Fitting an antibody to a greasy, charged face of ClpS

An aromatic or aliphatic side chain gains from being covered, whereas a charged one pays for every water molecule it gives up. When both kinds lie side by side, a binder must bury the first without stranding the second. This is the problem posed by a largely helical face of ClpS, the ATP-dependent Clp protease adaptor protein, here from Actinomycetes. All structures and changes in binding described below are computed from modelled interfaces, and none is measured.

Target sequence: MTIVWDDPVNLMRYVTFVFQKIFGYSETKANELMLQVHNEGKAVVSAGDRDKMETDVRKLHAAGLWATMQRDT

Starting antibody Fv: VH: QVQLQQSGPGLVKPSQTLSLTCGISGDSVTNGELWWNWLRQSPSRGLEWLGRTNYDSSWKNDYAVSMKSRITINPDTSRNQFSLQLNSVTPEDTAVYYCARERDYIDDDDGDDFTVWGRGTLVTVSS VL: QSVLTQPPSASGTPGQRVTISCSGSSSIGSRFILNWYQQVPGKPPKLLIYYADFRLSGVSDRFSGSKSGTSASLAISGLQSEDEADYYCEALLPSSFEQVFGGGTKLTVL

Predicted complex (target, then binder):
Amino acid sequence: MTIVWDDPVNLMRYVTFVFQKIFGYSETKANELMLQVHNEGKAVVSAGDRDKMETDVRKLHAAGLWATMQRDT
Amino acid sequence: QVQLQQSGPGLVKPSQTLSLTCGISGDSVTNGELWWNWLRQSPSRGLEWLGRTNYDSSWKNDYAVSMKSRITINPDTSRNQFSLQLNSVTPEDTAVYYCARERDYIDDDDGDDFTVWGRGTLVTVSS
Amino acid sequence: QSVLTQPPSASGTPGQRVTISCSGSSSIGSRFILNWYQQVPGKPPKLLIYYADFRLSGVSDRFSGSKSGTSASLAISGLQSEDEADYYCEALLPSSFEQVFGGGTKLTVL
């Protein structure tokens, strides 16, 4: 799992946009994930094998977001 | 394979409206994973992004702040195309205009599929 | 100048390594998505590097990108005559959703 963590310097509108840009999500889905980050402190934003998760984390970091990868629970 | 075919007049008089059309084959203008852009390029200003449209439950538009008062980008789902209208043109609007398709994300195997560009249309704004 | 500044020109000889800088204004911050494009004369721009350092499939591994803070760099190793082109950096701005381009760098292979 790829996890994005809440970060007080990131604008909510920017986070929605990044989720659309990196993952190709609809604005509705991207906004739901952004609200989860804002309201719950984190969200699972993607899943896949290790190579996919490492790539996704790298793209999220390049966009200035706080992201980690974690095994499924 | 995706192709973008541009059409429109190459000469526009000052104060008139510049209108260009970008026809799409190989994709749908309503594909929610794709963003449809207009750009232009001139020797004096280089490459400029003008705006985009995309469909996500409804049509969304984003425009360059400098262009917002003069620009409209319209999709046409029945013809699978999207258009640019730029009002009140001046000679400073002379440029090669491009339409371009943008994906939301890049698959490692997509090669040139991330951004597909039209061939460009030279539009001269002159009396 | 505006949001992104590039040197207007760069040059090198075949086989050398050349870097092209892209400097963001202080107002852009560090939270922007950055891409690099190559434009051969008479053709539309072509994406080379996305998200600062990801190489598009089919782009030679002689091209590499990096970004630190508001500054970014495109490097071309093993310079070849077909690398002679204009190179543009592009940022996707978080506050306006605009794409902005640098002024471009004309690379000459001597």

Residues are numbered sequentially along each chain, without an antibody numbering scheme. On the target, Tyr14, Phe17, Ile22 and Ala63 offer nonpolar surface among the charges of Arg13, Lys21, Glu27, Arg58 and Lys59. The starting antibody meets it with loops from both chains, including salt bridges from heavy-chain Glu102 to target Lys21 and from light-chain Asp53 to target Arg58.

The first variant is heavy-chain Ser57Glu + light-chain Asp53Asn. Ser57 only grazes target Thr28, while Asp53 pairs with Arg58. Predicted affinity is essentially unchanged, and the starting design stays. Glu57 hydrogen-bonds to Thr28, and Asn53 replaces the salt bridge with a hydrogen bond to Arg58. Either both changes matter little or they offset each other.

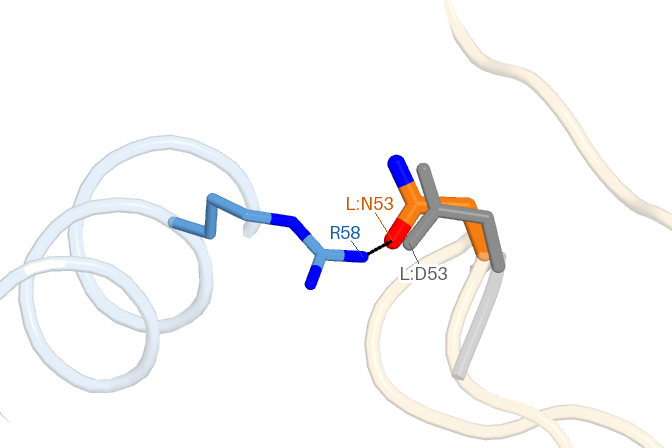
Light-chain Asp53Asn beside target Arg58, with the old side chain gray, the new one orange and target residues blue. In every panel, a dashed line is a polar contact in that particular model; the description keeps to bonds found in a majority of the models.

Next comes light-chain Ala52Glu + Leu92Ile. Ala52, in CDR-L2, has no steady contact, and Leu92, in CDR-L3, rests against target Phe17. The pair is expected to enhance affinity and becomes the best design so far. Glu52 reaches target Ala62 and Ile92 keeps the Phe17 contact, although light-chain Tyr51 loses its hydrogen bond to the backbone of target Lys21. The longer reach at 52 may help, but the two contributions cannot be separated.

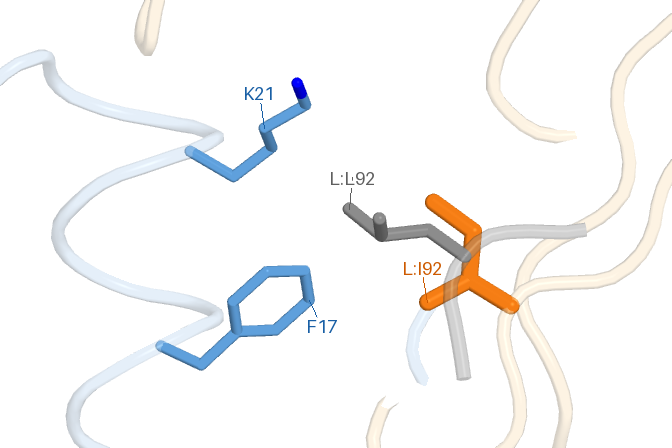
Light-chain Leu92Ile with target Phe17 and Lys21.

Light-chain Glu52Tyr + Asp53Arg replaces the acid touching target Ala62 and the acid paired with Arg58. This variant is a poorer predicted binder and is set aside. Tyr52 still touches Ala62, but Arg53 puts a positive charge next to Arg58, and light-chain Phe54 loses contact with target Thr55. Since a neutral amide at 53 was tolerated earlier, repulsion is a likelier cause than the missing salt bridge alone, though Tyr52 may contribute.

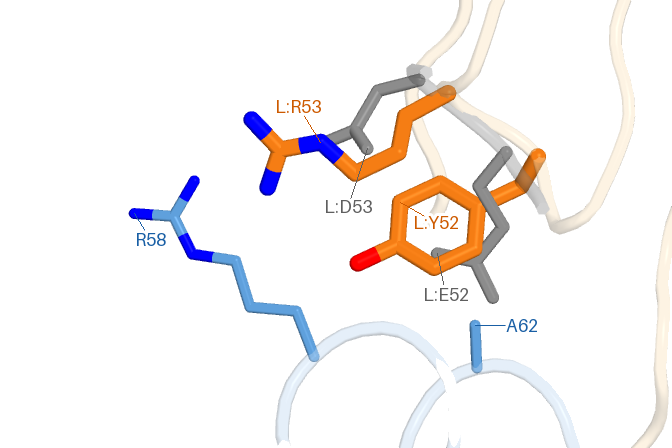
Light-chain Glu52Tyr + Asp53Arg with target Arg58 and Ala62.

In light-chain Phe54Arg + Pro94Asp, the original phenylalanine lies across target Thr55, Arg58 and Lys59, and the proline sits against Tyr14. The variant scores far below the best design so far, and the model cannot place it reliably. Both mutations put a charge where a nonpolar ring was, and Arg54 would face positive neighbors. Either could be responsible.

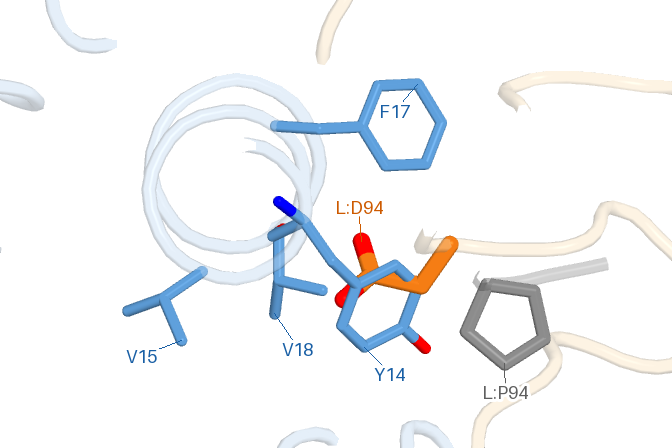
Light-chain Pro94Asp, laid onto the earlier design's pose, with target Tyr14, Val15, Phe17 and Val18.

Heavy-chain Trp35Val shrinks a CDR-H1 residue that touches target Phe17. The prediction hardly moves, so tryptophan is retained. Val35 makes no steady contact, which suggests that this touch is dispensable, perhaps because the light chain also covers Phe17.

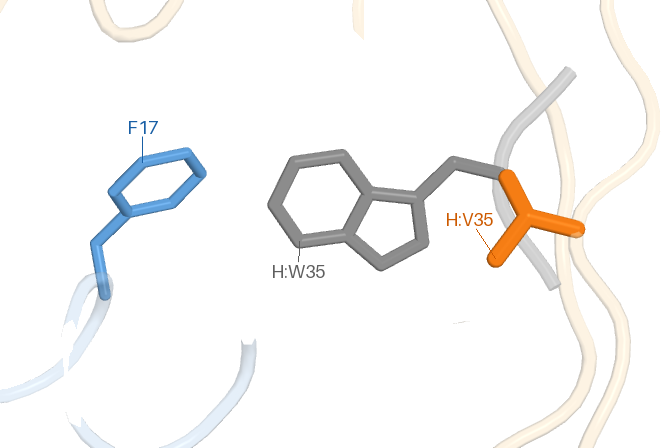
Heavy-chain Trp35Val with target Phe17.

Light-chain Phe97Tyr adds a hydroxyl to a CDR-L3 ring that meets target Arg13, Tyr14 and Phe17. It comes out level in the prediction and is not adopted. Tyr97 hydrogen-bonds to Arg13 and stays against Phe17, but the Tyr14 contact goes, as does that of heavy-chain Tyr105 with target Ile22. The new hydrogen bond may simply repay the lost packing.

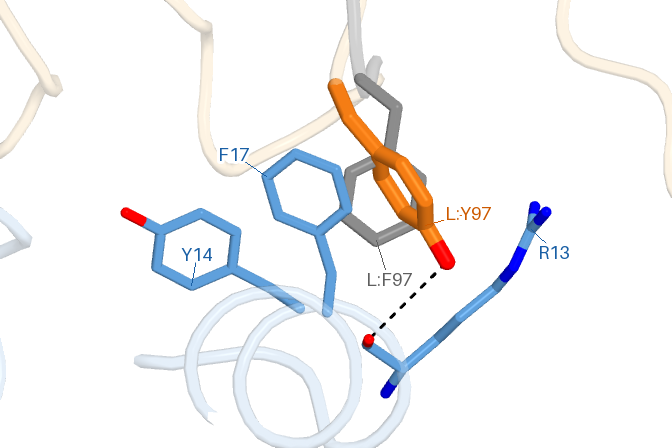
Light-chain Phe97Tyr with target Arg13, Tyr14 and Phe17.

Light-chain Pro94Tyr + Phe97Gly alters the proline on target Tyr14 together with the ring spanning Arg13, Tyr14 and Phe17. This combination is predicted to diminish binding sharply and is discarded. No dependable bound arrangement emerges. Glycine removes a broad packing surface, and both mutations could loosen CDR-L3, so the blame cannot be assigned to one.

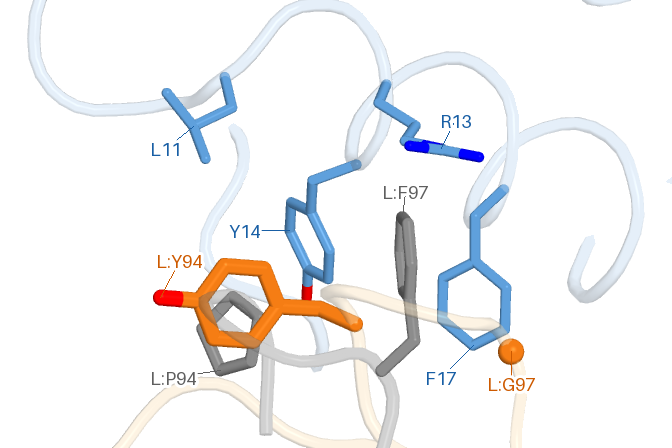
Light-chain Pro94Tyr + Phe97Gly with target Leu11, Arg13, Tyr14 and Phe17.

Light-chain Tyr51Met changes a CDR-L2 residue lying against target Ile22 and Lys59. The variant comes out ahead in the prediction and is carried forward. Met51 keeps both contacts and also touches Lys21. Elsewhere, heavy-chain Lys60 and Ile106 gain contacts with target Arg13 and Lys21, respectively, while heavy-chain Asp56 loses a hydrogen bond to the Glu27 backbone. A flexible, nonpolar chain probably fits among isoleucine and the lysine stems more easily than a rigid phenol.

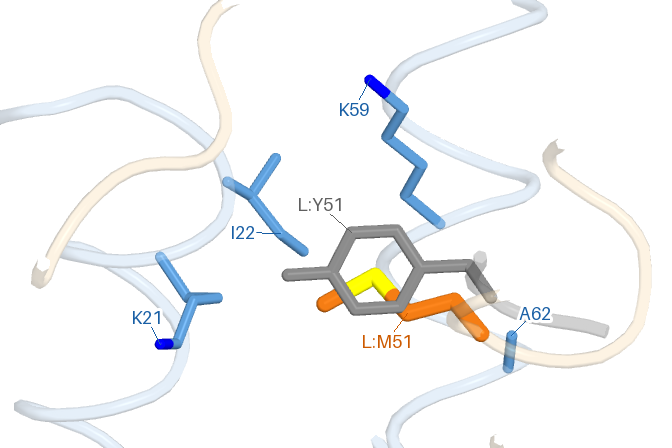
Light-chain Tyr51Met with target Lys21, Ile22, Lys59 and Ala62.

Light-chain Pro94Glu replaces a proline that now touches target Asn10 and Tyr14 and shares a backbone hydrogen bond with Leu11. The mutation is expected to reduce affinity, so proline stays. Glu94 contacts Leu11 and Tyr14 and hydrogen-bonds to the Leu11 backbone, while light-chain Ile33 loses Tyr14 and other contacts come and go. Proline's restraint on the loop may be worth more here than what glutamate adds.

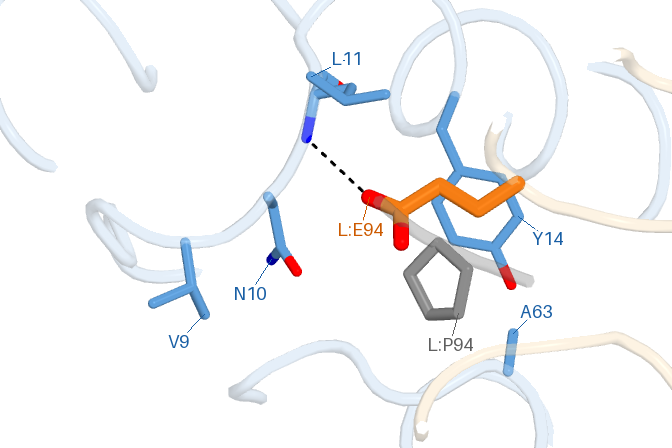
Light-chain Pro94Glu with target Asn10, Leu11 and Tyr14.

Light-chain Phe32Tyr modifies a CDR-L1 ring that only brushes target Ala62. The result is a better predicted binder and the new best design so far. Tyr32 remains just as peripheral, and the added interaction is a distant hydrogen bond from heavy-chain Asp104 to target Gln20. The residue's own contacts do not explain the gain.

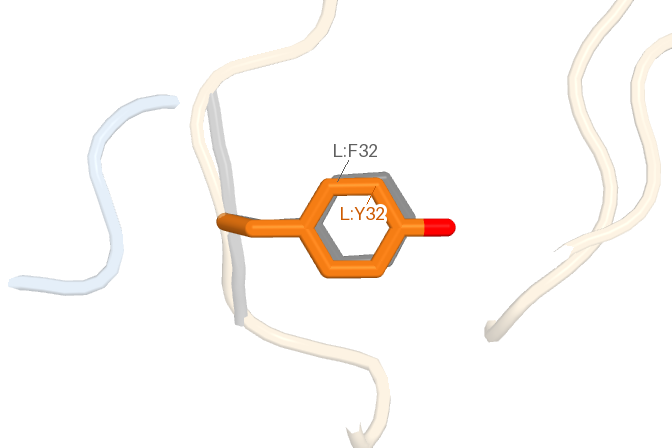
Light-chain Phe32Tyr, with no target residue near enough to be drawn.

The following variant is light-chain Arg31Gln + Tyr50Phe. Arg31 forms a salt bridge with target Asp7 and hydrogen-bonds to the Gly64 backbone, while framework Tyr50 scarcely reaches Lys59. The pair falls far behind in the prediction and is dropped. The antibody shifts on the target: Gln31 hydrogen-bonds to Asn10 and the backbones of Val9 and Leu11, Phe50 grazes Lys21, and heavy-chain Trp35 and Asp56 leave target Phe17 and Glu27. Arg31 plausibly anchors the original orientation, although the lost hydroxyl at 50 may also matter.

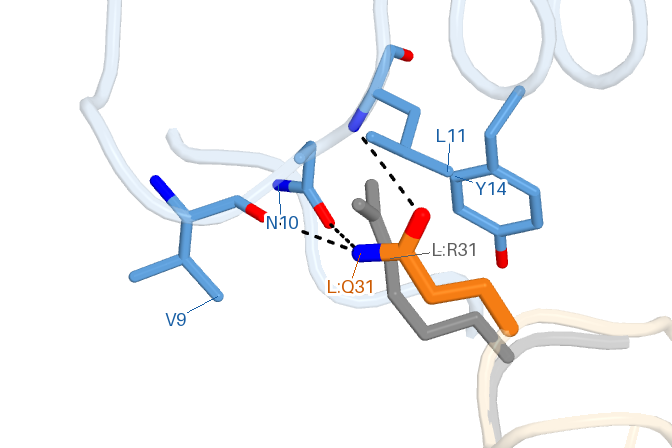
Light-chain Arg31Gln, with the old binder laid onto the new pose, near target Val9, Asn10, Leu11 and Tyr14.

Heavy-chain Asp104Leu + light-chain Ile92Phe involves both CDR3 loops. Asp104 hydrogen-bonds to target Gln20 and, through its backbone, to Lys21, while Ile92 touches Tyr14 and Phe17. Together the mutations are predicted to boost binding, and both are kept. Leu104 lies against Gln20 and retains a backbone hydrogen bond to Lys21, and Phe92 meets the same aromatic residues as isoleucine did. Heavy-chain Arg103 and Ile106 lose their backbone hydrogen bonds to Lys21. Fuller aromatic packing or the cheaper burial of leucine could outweigh those losses, but neither mutation is tested alone.

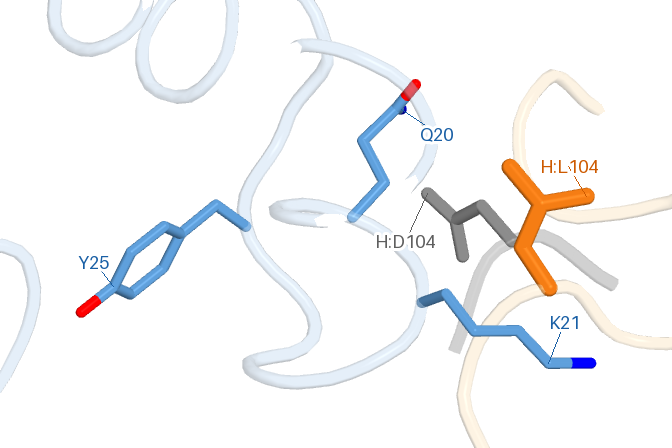
Heavy-chain Asp104Leu with target Gln20, Lys21 and Tyr25.

Heavy-chain Thr115Trp + light-chain Pro94Glu combines a CDR-H3 position that has no steady contact with the proline on target Tyr14. The variant scores about even with the best design so far, which stands. Trp115 stays clear of the target, Glu94 touches Leu11 and Tyr14, and heavy-chain Ile106 regains its backbone hydrogen bond to Lys21. The earlier cost of Glu94 may depend on its surroundings or be offset indirectly by Trp115.

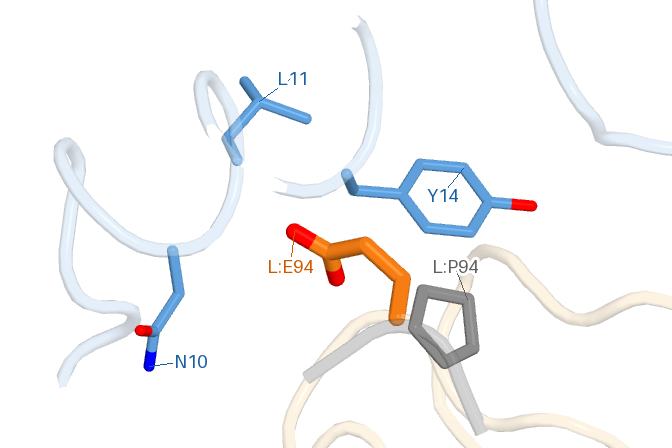
Light-chain Pro94Glu with target Asn10, Leu11 and Tyr14.

In heavy-chain Phe114Met + light-chain Met51Tyr, the phenylalanine just skims target Lys21, and the methionine lies against Ile22 and Lys59. This variant is expected to reduce affinity and is not kept. Met114 has no steady contact, while Tyr51 touches Lys21, Ile22 and Lys59. The earlier preference for methionine makes position 51 the likelier cause.

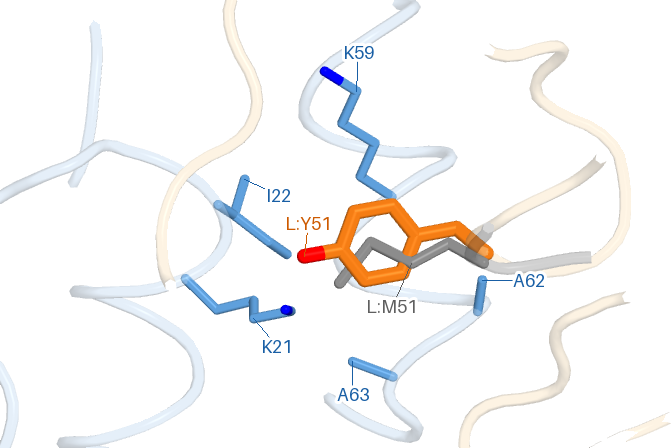
Light-chain Met51Tyr with target Lys21, Ile22, Lys59, Ala62 and Ala63.

Light-chain Met51Ala + Phe97Thr shortens the side chain on target Ile22 and Lys59 and the one on Arg13, Tyr14 and Phe17. The result is a much poorer predicted binder, for which the model finds no convincing placement. Stripping nonpolar surface from separate parts of the site probably leaves too little to hold the antibody, though each mutation's share is unknown.

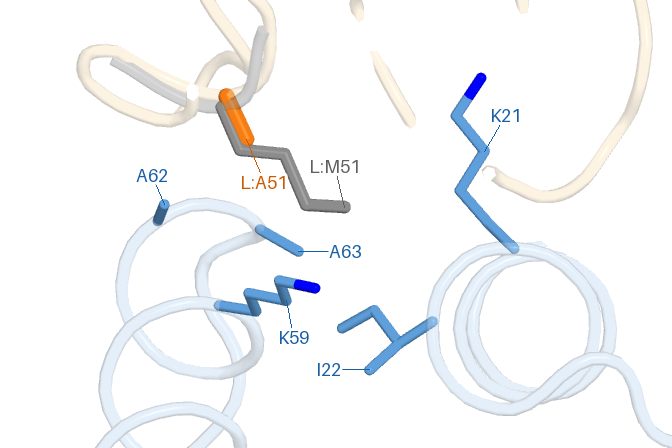
Light-chain Met51Ala, laid onto the earlier design's pose, with target Lys21, Ile22, Lys59, Ala62 and Ala63.

Light-chain Met51Tyr is then made alone, again replacing the methionine against target Ile22 and Lys59. It scores below the best design so far, and methionine stays. Tyr51 reaches both residues and Lys21 as well, so touching more of the target does not ensure a better prediction. The tyrosine is enough to incur a penalty without Phe114Met, probably through poorer fit.

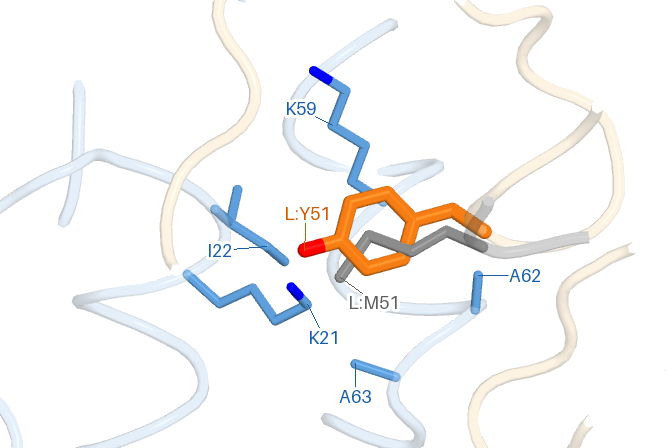
Light-chain Met51Tyr as a single mutation, with target Lys21, Ile22, Lys59, Ala62 and Ala63.

Light-chain Pro94Ile exchanges the proline on target Tyr14 for another nonpolar residue. It is predicted to diminish binding and is rejected. Ile94 still touches Tyr14, but light-chain Arg31 loses its salt bridge to target Asp7 and its hydrogen bond to the Gly64 backbone. Hydrophobicity alone appears insufficient here, and proline's shape may help seat the neighboring loop.

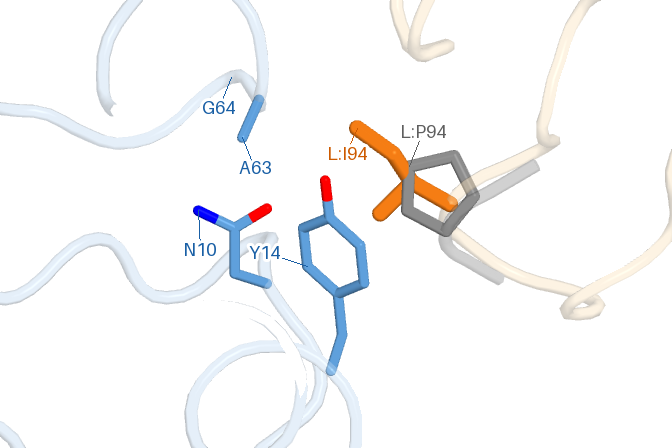
Light-chain Pro94Ile with target Asn10, Tyr14, Ala63 and Gly64.

The best design overall carries heavy-chain Asp104Leu and light-chain Phe32Tyr + Tyr51Met + Ala52Glu + Leu92Phe. It is a far better predicted binder than the starting antibody, although confidence in its modelled interface is only moderate.

Final antibody Fv: VH: QVQLQQSGPGLVKPSQTLSLTCGISGDSVTNGELWWNWLRQSPSRGLEWLGRTNYDSSWKNDYAVSMKSRITINPDTSRNQFSLQLNSVTPEDTAVYYCARERLYIDDDDGDDFTVWGRGTLVTVSS VL: QSVLTQPPSASGTPGQRVTISCSGSSSIGSRYILNWYQQVPGKPPKLLIYMEDFRLSGVSDRFSGSKSGTSASLAISGLQSEDEADYYCEAFLPSSFEQVFGGGTKLTVL

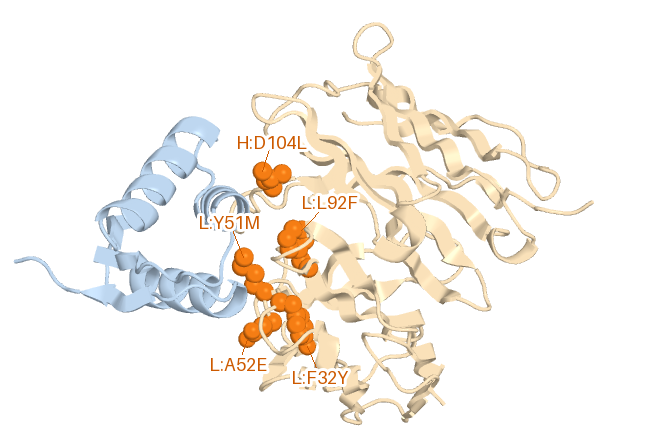
The final complex, with the target pale blue, the binder pale orange and side chains that differ from the start shown as orange spheres.

The predictions favor nonpolar cover over two parts of this target. Around target Tyr14 and Phe17, they favor light-chain Phe92, Pro94 and an aromatic ring at 97, while heavy-chain Trp35 appears optional. Around target Ile22 and Lys59, they favor methionine over tyrosine at light-chain 51, with Phe54 alongside. Heavy-chain Leu104 and Tyr105 extend the cover from target Gln20 to Gly24. Light-chain Glu52 and Tyr32 belong to the favored combination for less clear reasons.

The favored design also matches charges, pairing light-chain Arg31 with target Asp7, light-chain Asp53 with Arg58, heavy-chain Glu102 with Lys21 and heavy-chain Asp62 with Arg13. Although many of the warnings come from paired mutations, the predictions argue against placing positive charge near target Arg58 and Lys59, cutting light-chain 51 and 97 down to small residues, or giving up light-chain Arg31 or Pro94. An extra hydrogen bond or contact does not by itself promise better predicted binding.